# Reshaping a minibinder's interface with a Lactobacillus Smr/MutS family protein

The target was a Smr/MutS family protein from Lactobacillus, possibly a single domain of it, and the binder was a helical minibinder of 81 residues.

Target sequence: RQKQQAQRRATSASRSSRARSSLDLRGQRYEEAMVNLDRYFDTILLSGLSTVTIIHGIGTGAIRQGVQQYLKRNKHVKTYSYAPANEGGTGATIVTLK

Starting design: SNKEAIEKLIDKQVEIVLETAELLEDDEELRFQFNDLALQFQYELVEGYEDGDVEAAEAIAEEVDRIAQEFLAKKAEKEAQ

Here is the predicted structure of the unmutated complex.
Amino acid sequence: RQKQQAQRRATSASRSSRARSSLDLRGQRYEEAMVNLDRYFDTILLSGLSTVTIIHGIGTGAIRQGVQQYLKRNKHVKTYSYAPANEGGTGATIVTLK
Amino acid sequence: SNKEAIEKLIDKQVEIVLETAELLEDDEELRFQFNDLALQFQYELVEGYEDGDVEAAEAIAEEVDRIAQEFLAKKAEKEAQ
């Protein structure tokens, strides 16, 4: 039972990870967005994902800057880049994990 | 079209940034320096997309390429020492 449950969770996590490979922070207050960002990373680091996208929007740039500062300080982050044109551009940041 | 051409430049530069940072992975300081500088040029490139200015976009894309090559050369020089 425990072994089967772990196997089902691993399979579900893999499929869920592809479905949850992005986090949309648009429209959130700065403090809320940063909390949600941190919680998201806790979740995805257990998922086996190697690439995720953080959608922060353009606006005043506060959430964008907060996201990029978080990524710079996160030891599990390999690198990050703005997204391709059709994937959000400067309103989104692609993150590659170690 | 102009926008389509610029979209290809944007997408190519995303690949270059991610690949270059991966090659710099074991030098955290150099990788973060590259990332910070590259993000500034990527932002300018996407602004060029909004304006449809292909020449400006091409010039900015060339700067990202140049910076990528410069940082890889810096890494190679450090390893030779």
């Amino acid at each position: 039972r425990q072994k089967q449950q772990a196997q089902r969770r691993a399979t579900s996590a893999s499929r869920s990870s592809r479905a949850r490979s992005s986090l949309d922070l648009r429209g959130q207050r700065y403090e809320e967005a940063m909390v949600n960002l941190d919680r998201y990373f806790d979740t995805i680091l257990l998922s086996g994902l190697s690439t995720v996208t953080i959608i922060h929007g353009i606006g005043t740039g506060a959430i964008r800057q907060g996201v990029q500062q978080y990524l710079k300080r996160n030891k599990h982050v390999k690198t990050y880049s703005y997204a391709p044109a059709n994937e959000g551009g400067t309103g989104a940041t692609i993150v590659t994990l170690k | 079209s102009n926008k389509e051409a610029i979209e290809k430049l944007i997408d190519k530069q995303v690949e270059i940034v991610l690949e270059t940072a991966e090659l710099l992975e074991d030098d955290e300081e150099l990788r973060f320096q590259f990332n910070d500088l590259a993000l500034q040029f990527q932002y300018e490139l996407v602004e060029g997309y909004e304006d449809g200015d292909v020449e400006a976009a091409e010039a900015i894309a060339e700067e990202v390429d140049r910076i990528a090559q410069e940082f890889l050369a810096k890494k190679a020089e450090k390893e030779a020492q």

The starting design laid two helices against a target strand, K78 to A83, and the loop beyond it. Helix 1 ran from the target's A85 and P84 back to K78. Helix 2 hydrogen-bonded to the strand through R31, N35 and Q42, and reached the target helix carrying R64, Q68 and K72.

All structures and effects described here came from computation, not from experiment. Every replacement was made in the binder, and each design was compared with the reference, meaning the best design up to that point.

## 1. Q42D

Against the reference, Q42D was predicted to bind more weakly. Q42, on helix 2, had hydrogen-bonded to target S81 and rested against Y82. The variant could not be placed reliably, but the shorter, charged aspartate may have been unable to do glutamine's job.

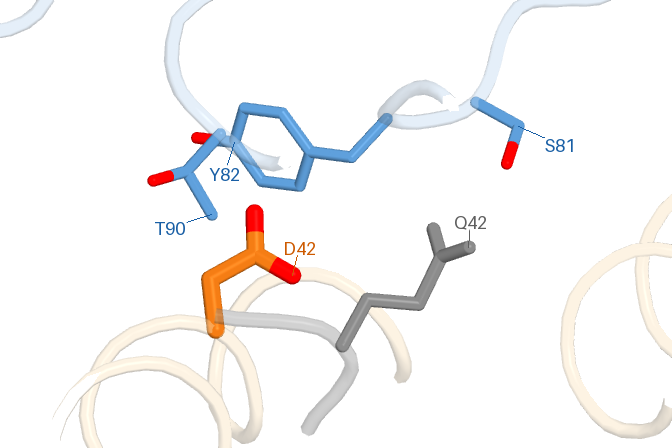
Q42D overlaid on the earlier pose near target S81, Y82 and T90, with the old side chain gray, the new one orange and target residues blue. In every panel, a dashed line is a polar contact in that particular model; a bond that most other predictions lack is treated as absent in the text.

## 2. E7A

E7A probably made no real difference to predicted affinity. The helix 1 glutamate had leaned on target A85, which alanine only grazed, suggesting that this peripheral contact contributed little.

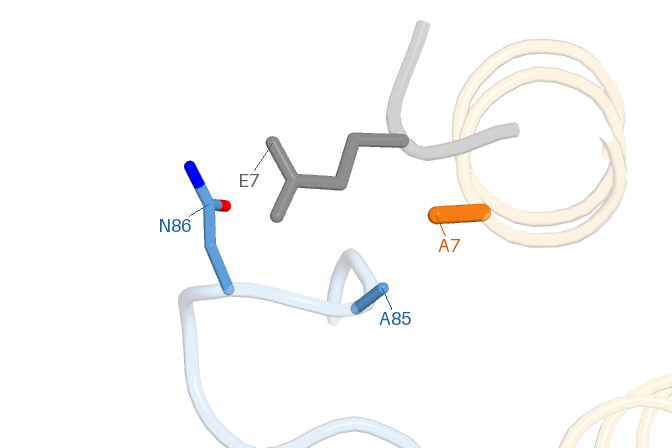
E7A beside target A85 and N86.

## 3. L39F

The L39F mutant was expected to bind less avidly than the reference. L39, on helix 2, had nestled among target Q68, Y80, S81 and Y82. No dependable pose emerged with phenylalanine, so the contacts could not explain the loss.

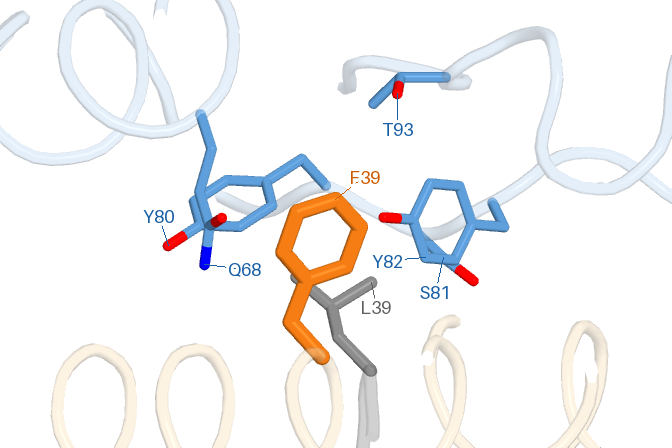
L39F with target Q68, Y80, S81, Y82 and T93.

## 4. E28K

The computed verdict on E28K was an impaired binder. E28, early in helix 2, had formed a salt bridge with target K98. The variant's placement was uncertain, but reversing the charge plausibly turned attraction into repulsion.

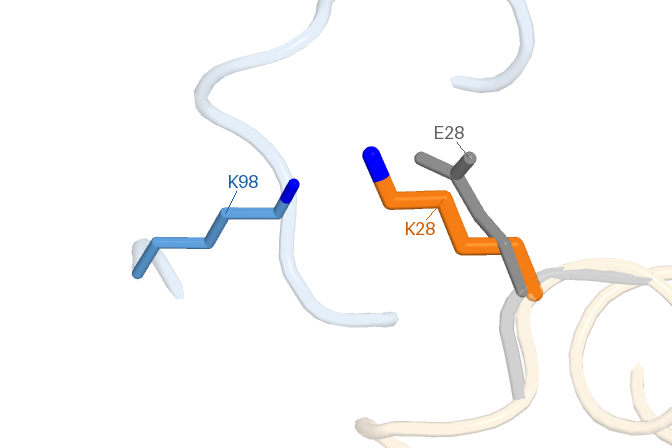
E28K superimposed on the earlier pose, near target K98.

## 5. E22A and V46Y

The bottom line on E22A with V46Y was improved predicted binding. V46, on helix 2, had touched only target T90. Tyrosine reached across the target's A85, G89 and T90 and hydrogen-bonded to the backbone of A83, P84 and A85. On helix 1, A22 gave up the glutamate's salt bridge to target K78. Elsewhere, binder L18 gained contact with target Y80, and binder F32 with target K72.

The tyrosine's ring and hydroxyl looked well suited to the loop, but neither replacement was tested alone. This design became the reference.

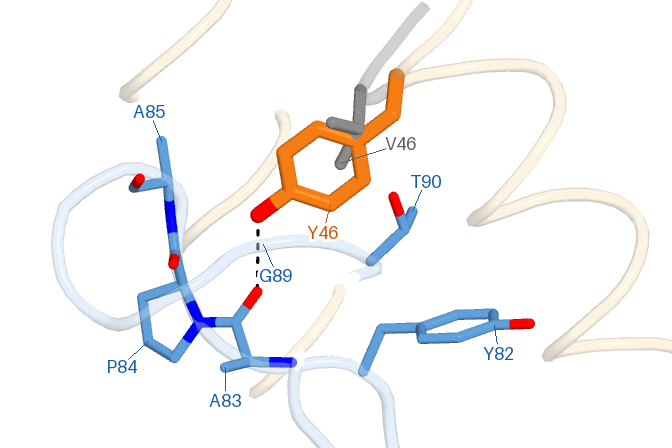
V46Y with target Y82, A83, P84, A85, G89 and T90.

## 6. A21G

Compared with the reference, A21G was predicted to bind far more strongly. The helix 1 alanine had pressed on target T79, whereas glycine barely brushed K78 and T79. Binder A22 now settled against target K78, while binder R31 stopped packing there.

Glycine usually destabilizes a helix, but removing the methyl group may have let this one sit more comfortably against the strand. A21G was carried forward.

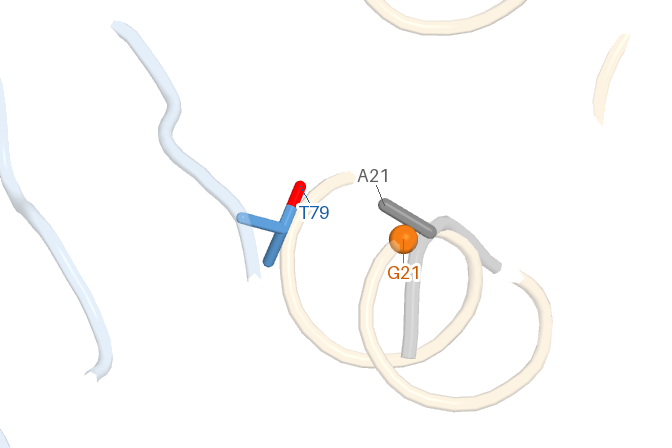
A21G opposite target T79.

## 7. Y43E

Y43E probably brought a gain in modelled affinity. The helix 2 tyrosine had lain against target Y82 and T90. Glutamate kept the Y82 contact and added a hydrogen bond to it, which may have outweighed losing the ring. Binder Y49 also replaced E7 against target A85. This design became the reference.

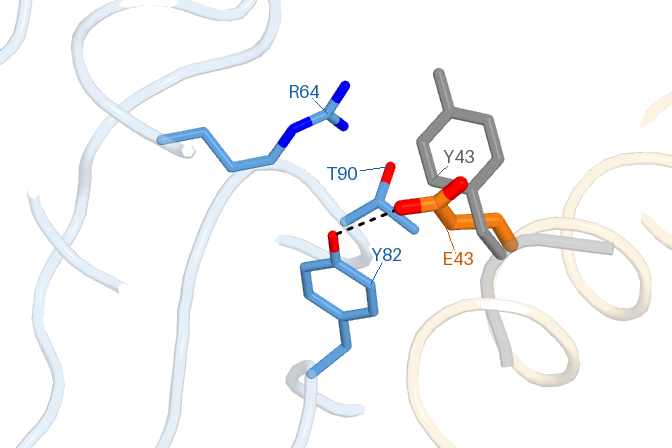
Y43E with target R64, Y82 and T90.

## 8. E25Q

The E25Q mutant was expected to bind about as well as the reference, and was not kept. Both side chains lay against target K78 from helix 1, suggesting that the contact did not depend on charge.

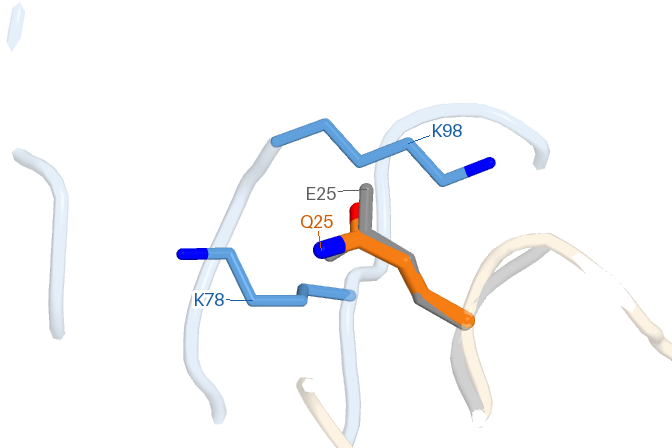
E25Q near target K78 and K98.

## 9. R31I

For R31I, the predicted verdict was a severely impaired binder. Arginine had hydrogen-bonded to the backbone of target K78 and rested on T79. Isoleucine, whose side chain cannot hydrogen-bond, merely packed against K78.

Binder L18 lost target Y80, and binder A22 and E25 lost target K78. New contacts, including a salt bridge from binder E28 to target K98 and a hydrogen bond from binder N35 to the target's K78 backbone, evidently did not compensate.

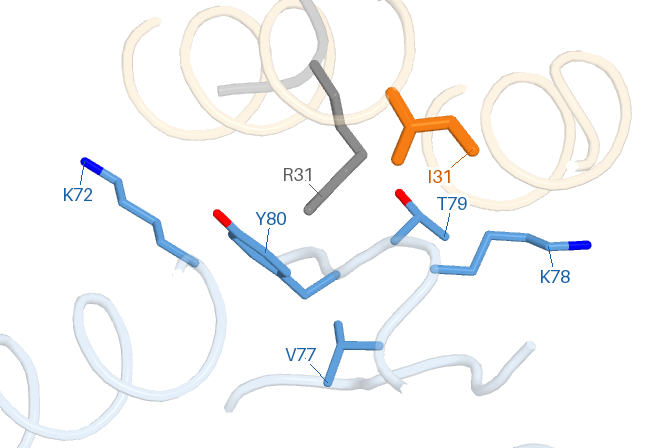
R31I with target K72, V77, K78, T79 and Y80.

## 10. L39F

On the current reference, L39F left predicted binding essentially unaffected and was not kept. Phenylalanine met the same target residues as leucine: Q68, Y80, S81 and Y82. The same replacement had fared worse in design 3, so its effect apparently depended on the surrounding interface.

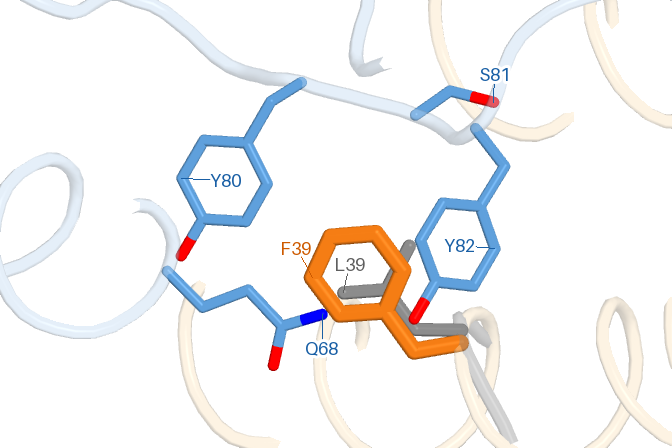
L39F among target Q68, Y80, S81 and Y82.

## 11. N35E and E43K

N35E with E43K was computed to bind far more weakly than the reference. E35 kept the hydrogen bond to target T79 but lost the one to the Y80 backbone, perhaps because glutamate lacks asparagine's amide donor. K43 lost the hydrogen bond to target Y82 and hardly reached it. Binder L39 also parted from target Q68. Either replacement could have caused the drop.

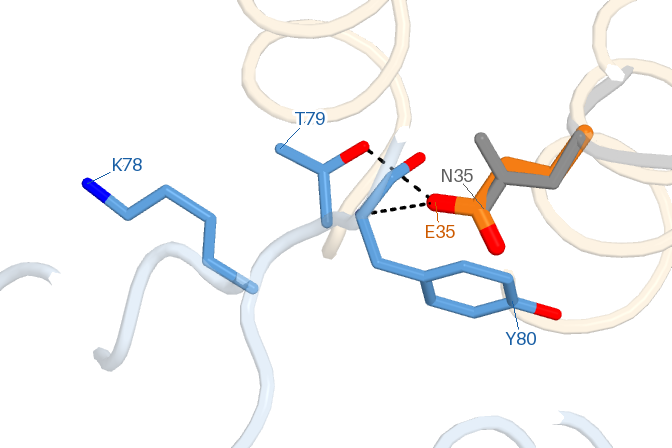
N35E beside target K78, T79 and Y80.

## 12. I10S

I10S probably changed little in predicted affinity, and the reference stayed. The helix 1 isoleucine had only skimmed the target loop. Serine contacted target P84 and A85 and hydrogen-bonded to the A85 backbone, but binder Y46 lost its own bond to that backbone. The exchange may simply have evened out.

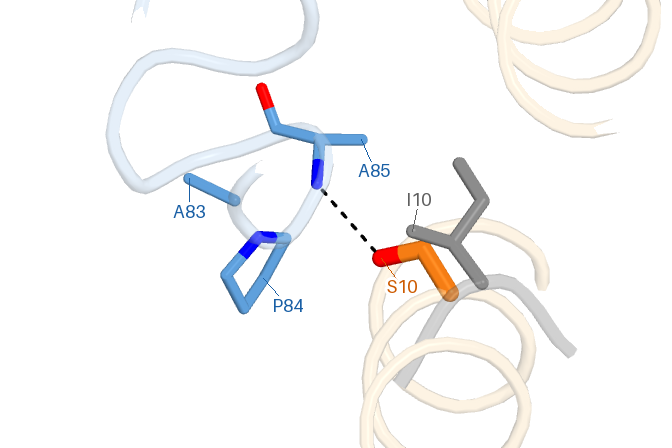
I10S next to target A83, P84 and A85.

## 13. A22K

The A22K mutant was expected to bind less avidly than the reference. Both alanine and lysine lay against target K78, so the contacts showed no clear cause. Added bulk or a positive charge beside the target lysine could have been responsible.

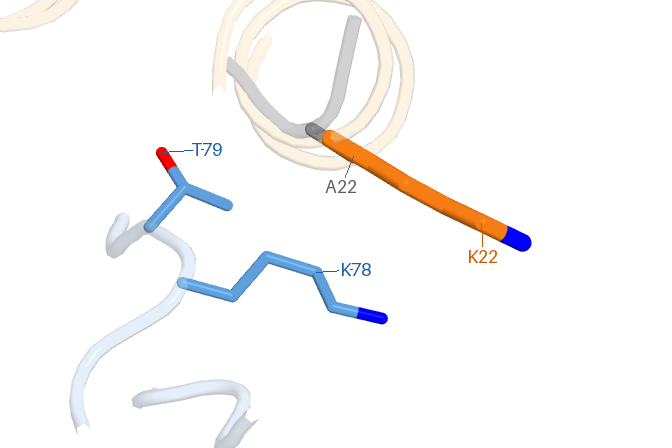
A22K near target K78 and T79.

## 14. A22I and Q42S

The modelled verdict on A22I with Q42S was a greatly impaired binder. Branched I22 made only glancing contact with target K78, T79 and T96. S42 still touched target Y82 but lost glutamine's hydrogen bonds to S81 and the Y82 backbone. That echoed the poor result with a short side chain in design 1, although the two effects could not be separated.

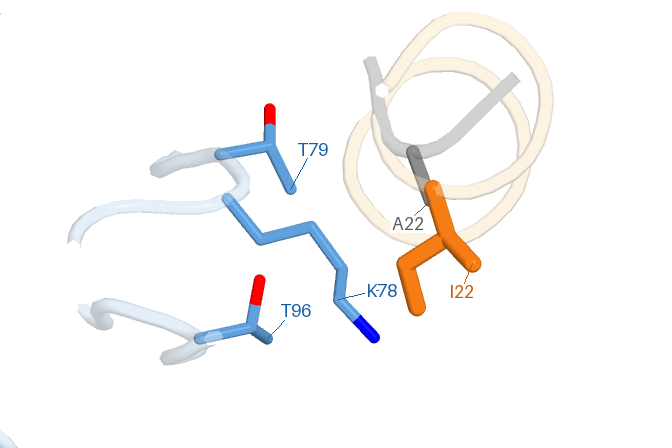
A22I with target K78, T79 and T96.

## 15. E7D and L18I

The bottom line on E7D with L18I was poorer predicted binding. Position 7 only grazed target A85 before and after. On helix 1, I18 kept target S81 but traded Y80 for T79 and T96, while binder Y49 lost target A85. Since position 7 had tolerated alanine, the altered branching at 18 was the likelier, though unproven, cause.

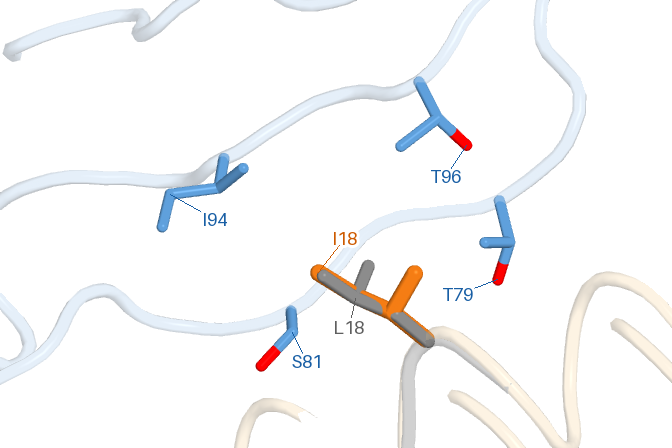
L18I near target T79, S81, I94 and T96, with the old binder overlaid on the new pose.

## 16. D36N and L39Y

Against the reference, D36N with L39Y was predicted to be weaker. Neutral N36, on helix 2, exchanged a salt bridge with target K72 for a hydrogen bond to Q68. Y39 retained leucine's contacts and added a hydrogen bond to target T93. This reference had accepted phenylalanine at 39, which pointed toward the lost salt bridge without clearing tyrosine's hydroxyl.

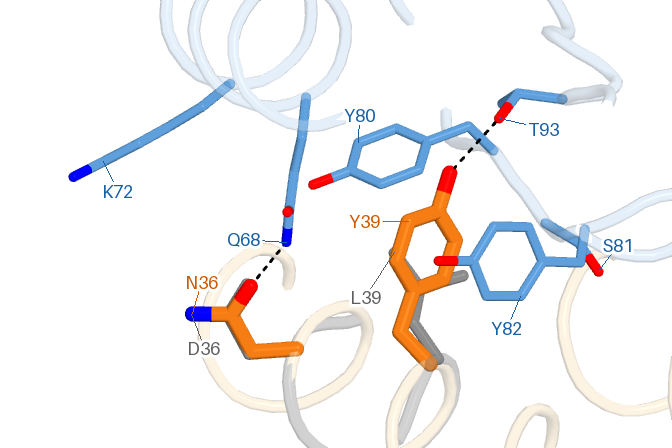
D36N and L39Y with target Q68, K72, Y80, S81, Y82 and T93.

## 17. G21S

G21S probably caused a large loss in computed affinity. Serine restored packing against target T79, and binder A22 lost target K78, despite gains that included a salt bridge from binder E25 to that lysine. Both alanine and serine had thus trailed glycine by a wide margin, suggesting little room for a side chain here.

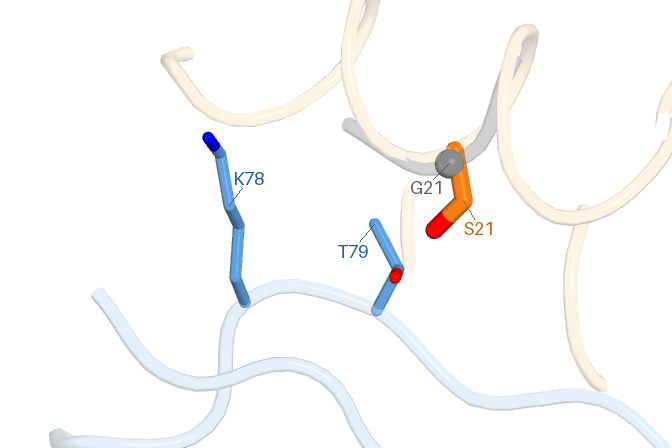
G21S opposite target K78 and T79.

## What this target wants from a binder

The best overall was design 7, carrying A21G, E22A, Y43E and V46Y. It had a confidently modelled interface and was predicted to bind far better than the starting design.

Final design: SNKEAIEKLIDKQVEIVLETGALLEDDEELRFQFNDLALQFQEELYEGYEDGDVEAAEAIAEEVDRIAQEFLAKKAEKEAQ

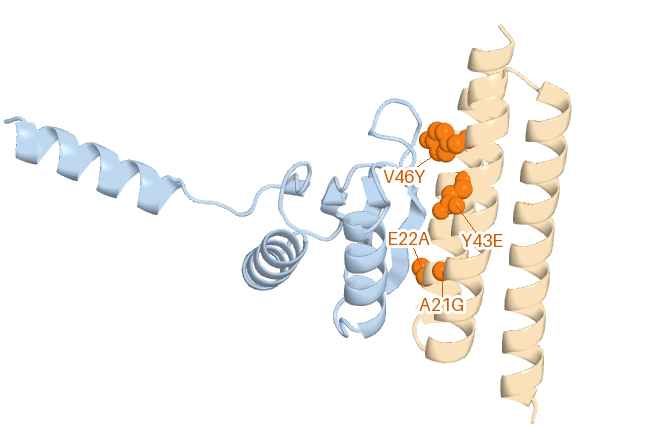
The final complex, with the target pale blue, the binder pale orange and side chains that differ from the start as orange spheres.

The predictions favored a close fit along the target strand, with glycine at binder position 21, alanine at 22 and leucine at 18. On helix 2, they favored side chains able to hydrogen-bond to that strand: R31, N35, Q42 and E43. Around this core, they favored hydrophobic leucine at 39, an acid at 36 facing target K72, and tyrosine at 46 reaching the loop backbone. Support for the choices at 18, 35, 36 and 46 came only from paired replacements.

Binder positions 7, 10 and 25 tolerated the single replacements tried. The predictions argued against adding a side chain at 21, placing lysine at 22 or 28 near the target's lysines, and shortening the polar side chains at 31 and 42.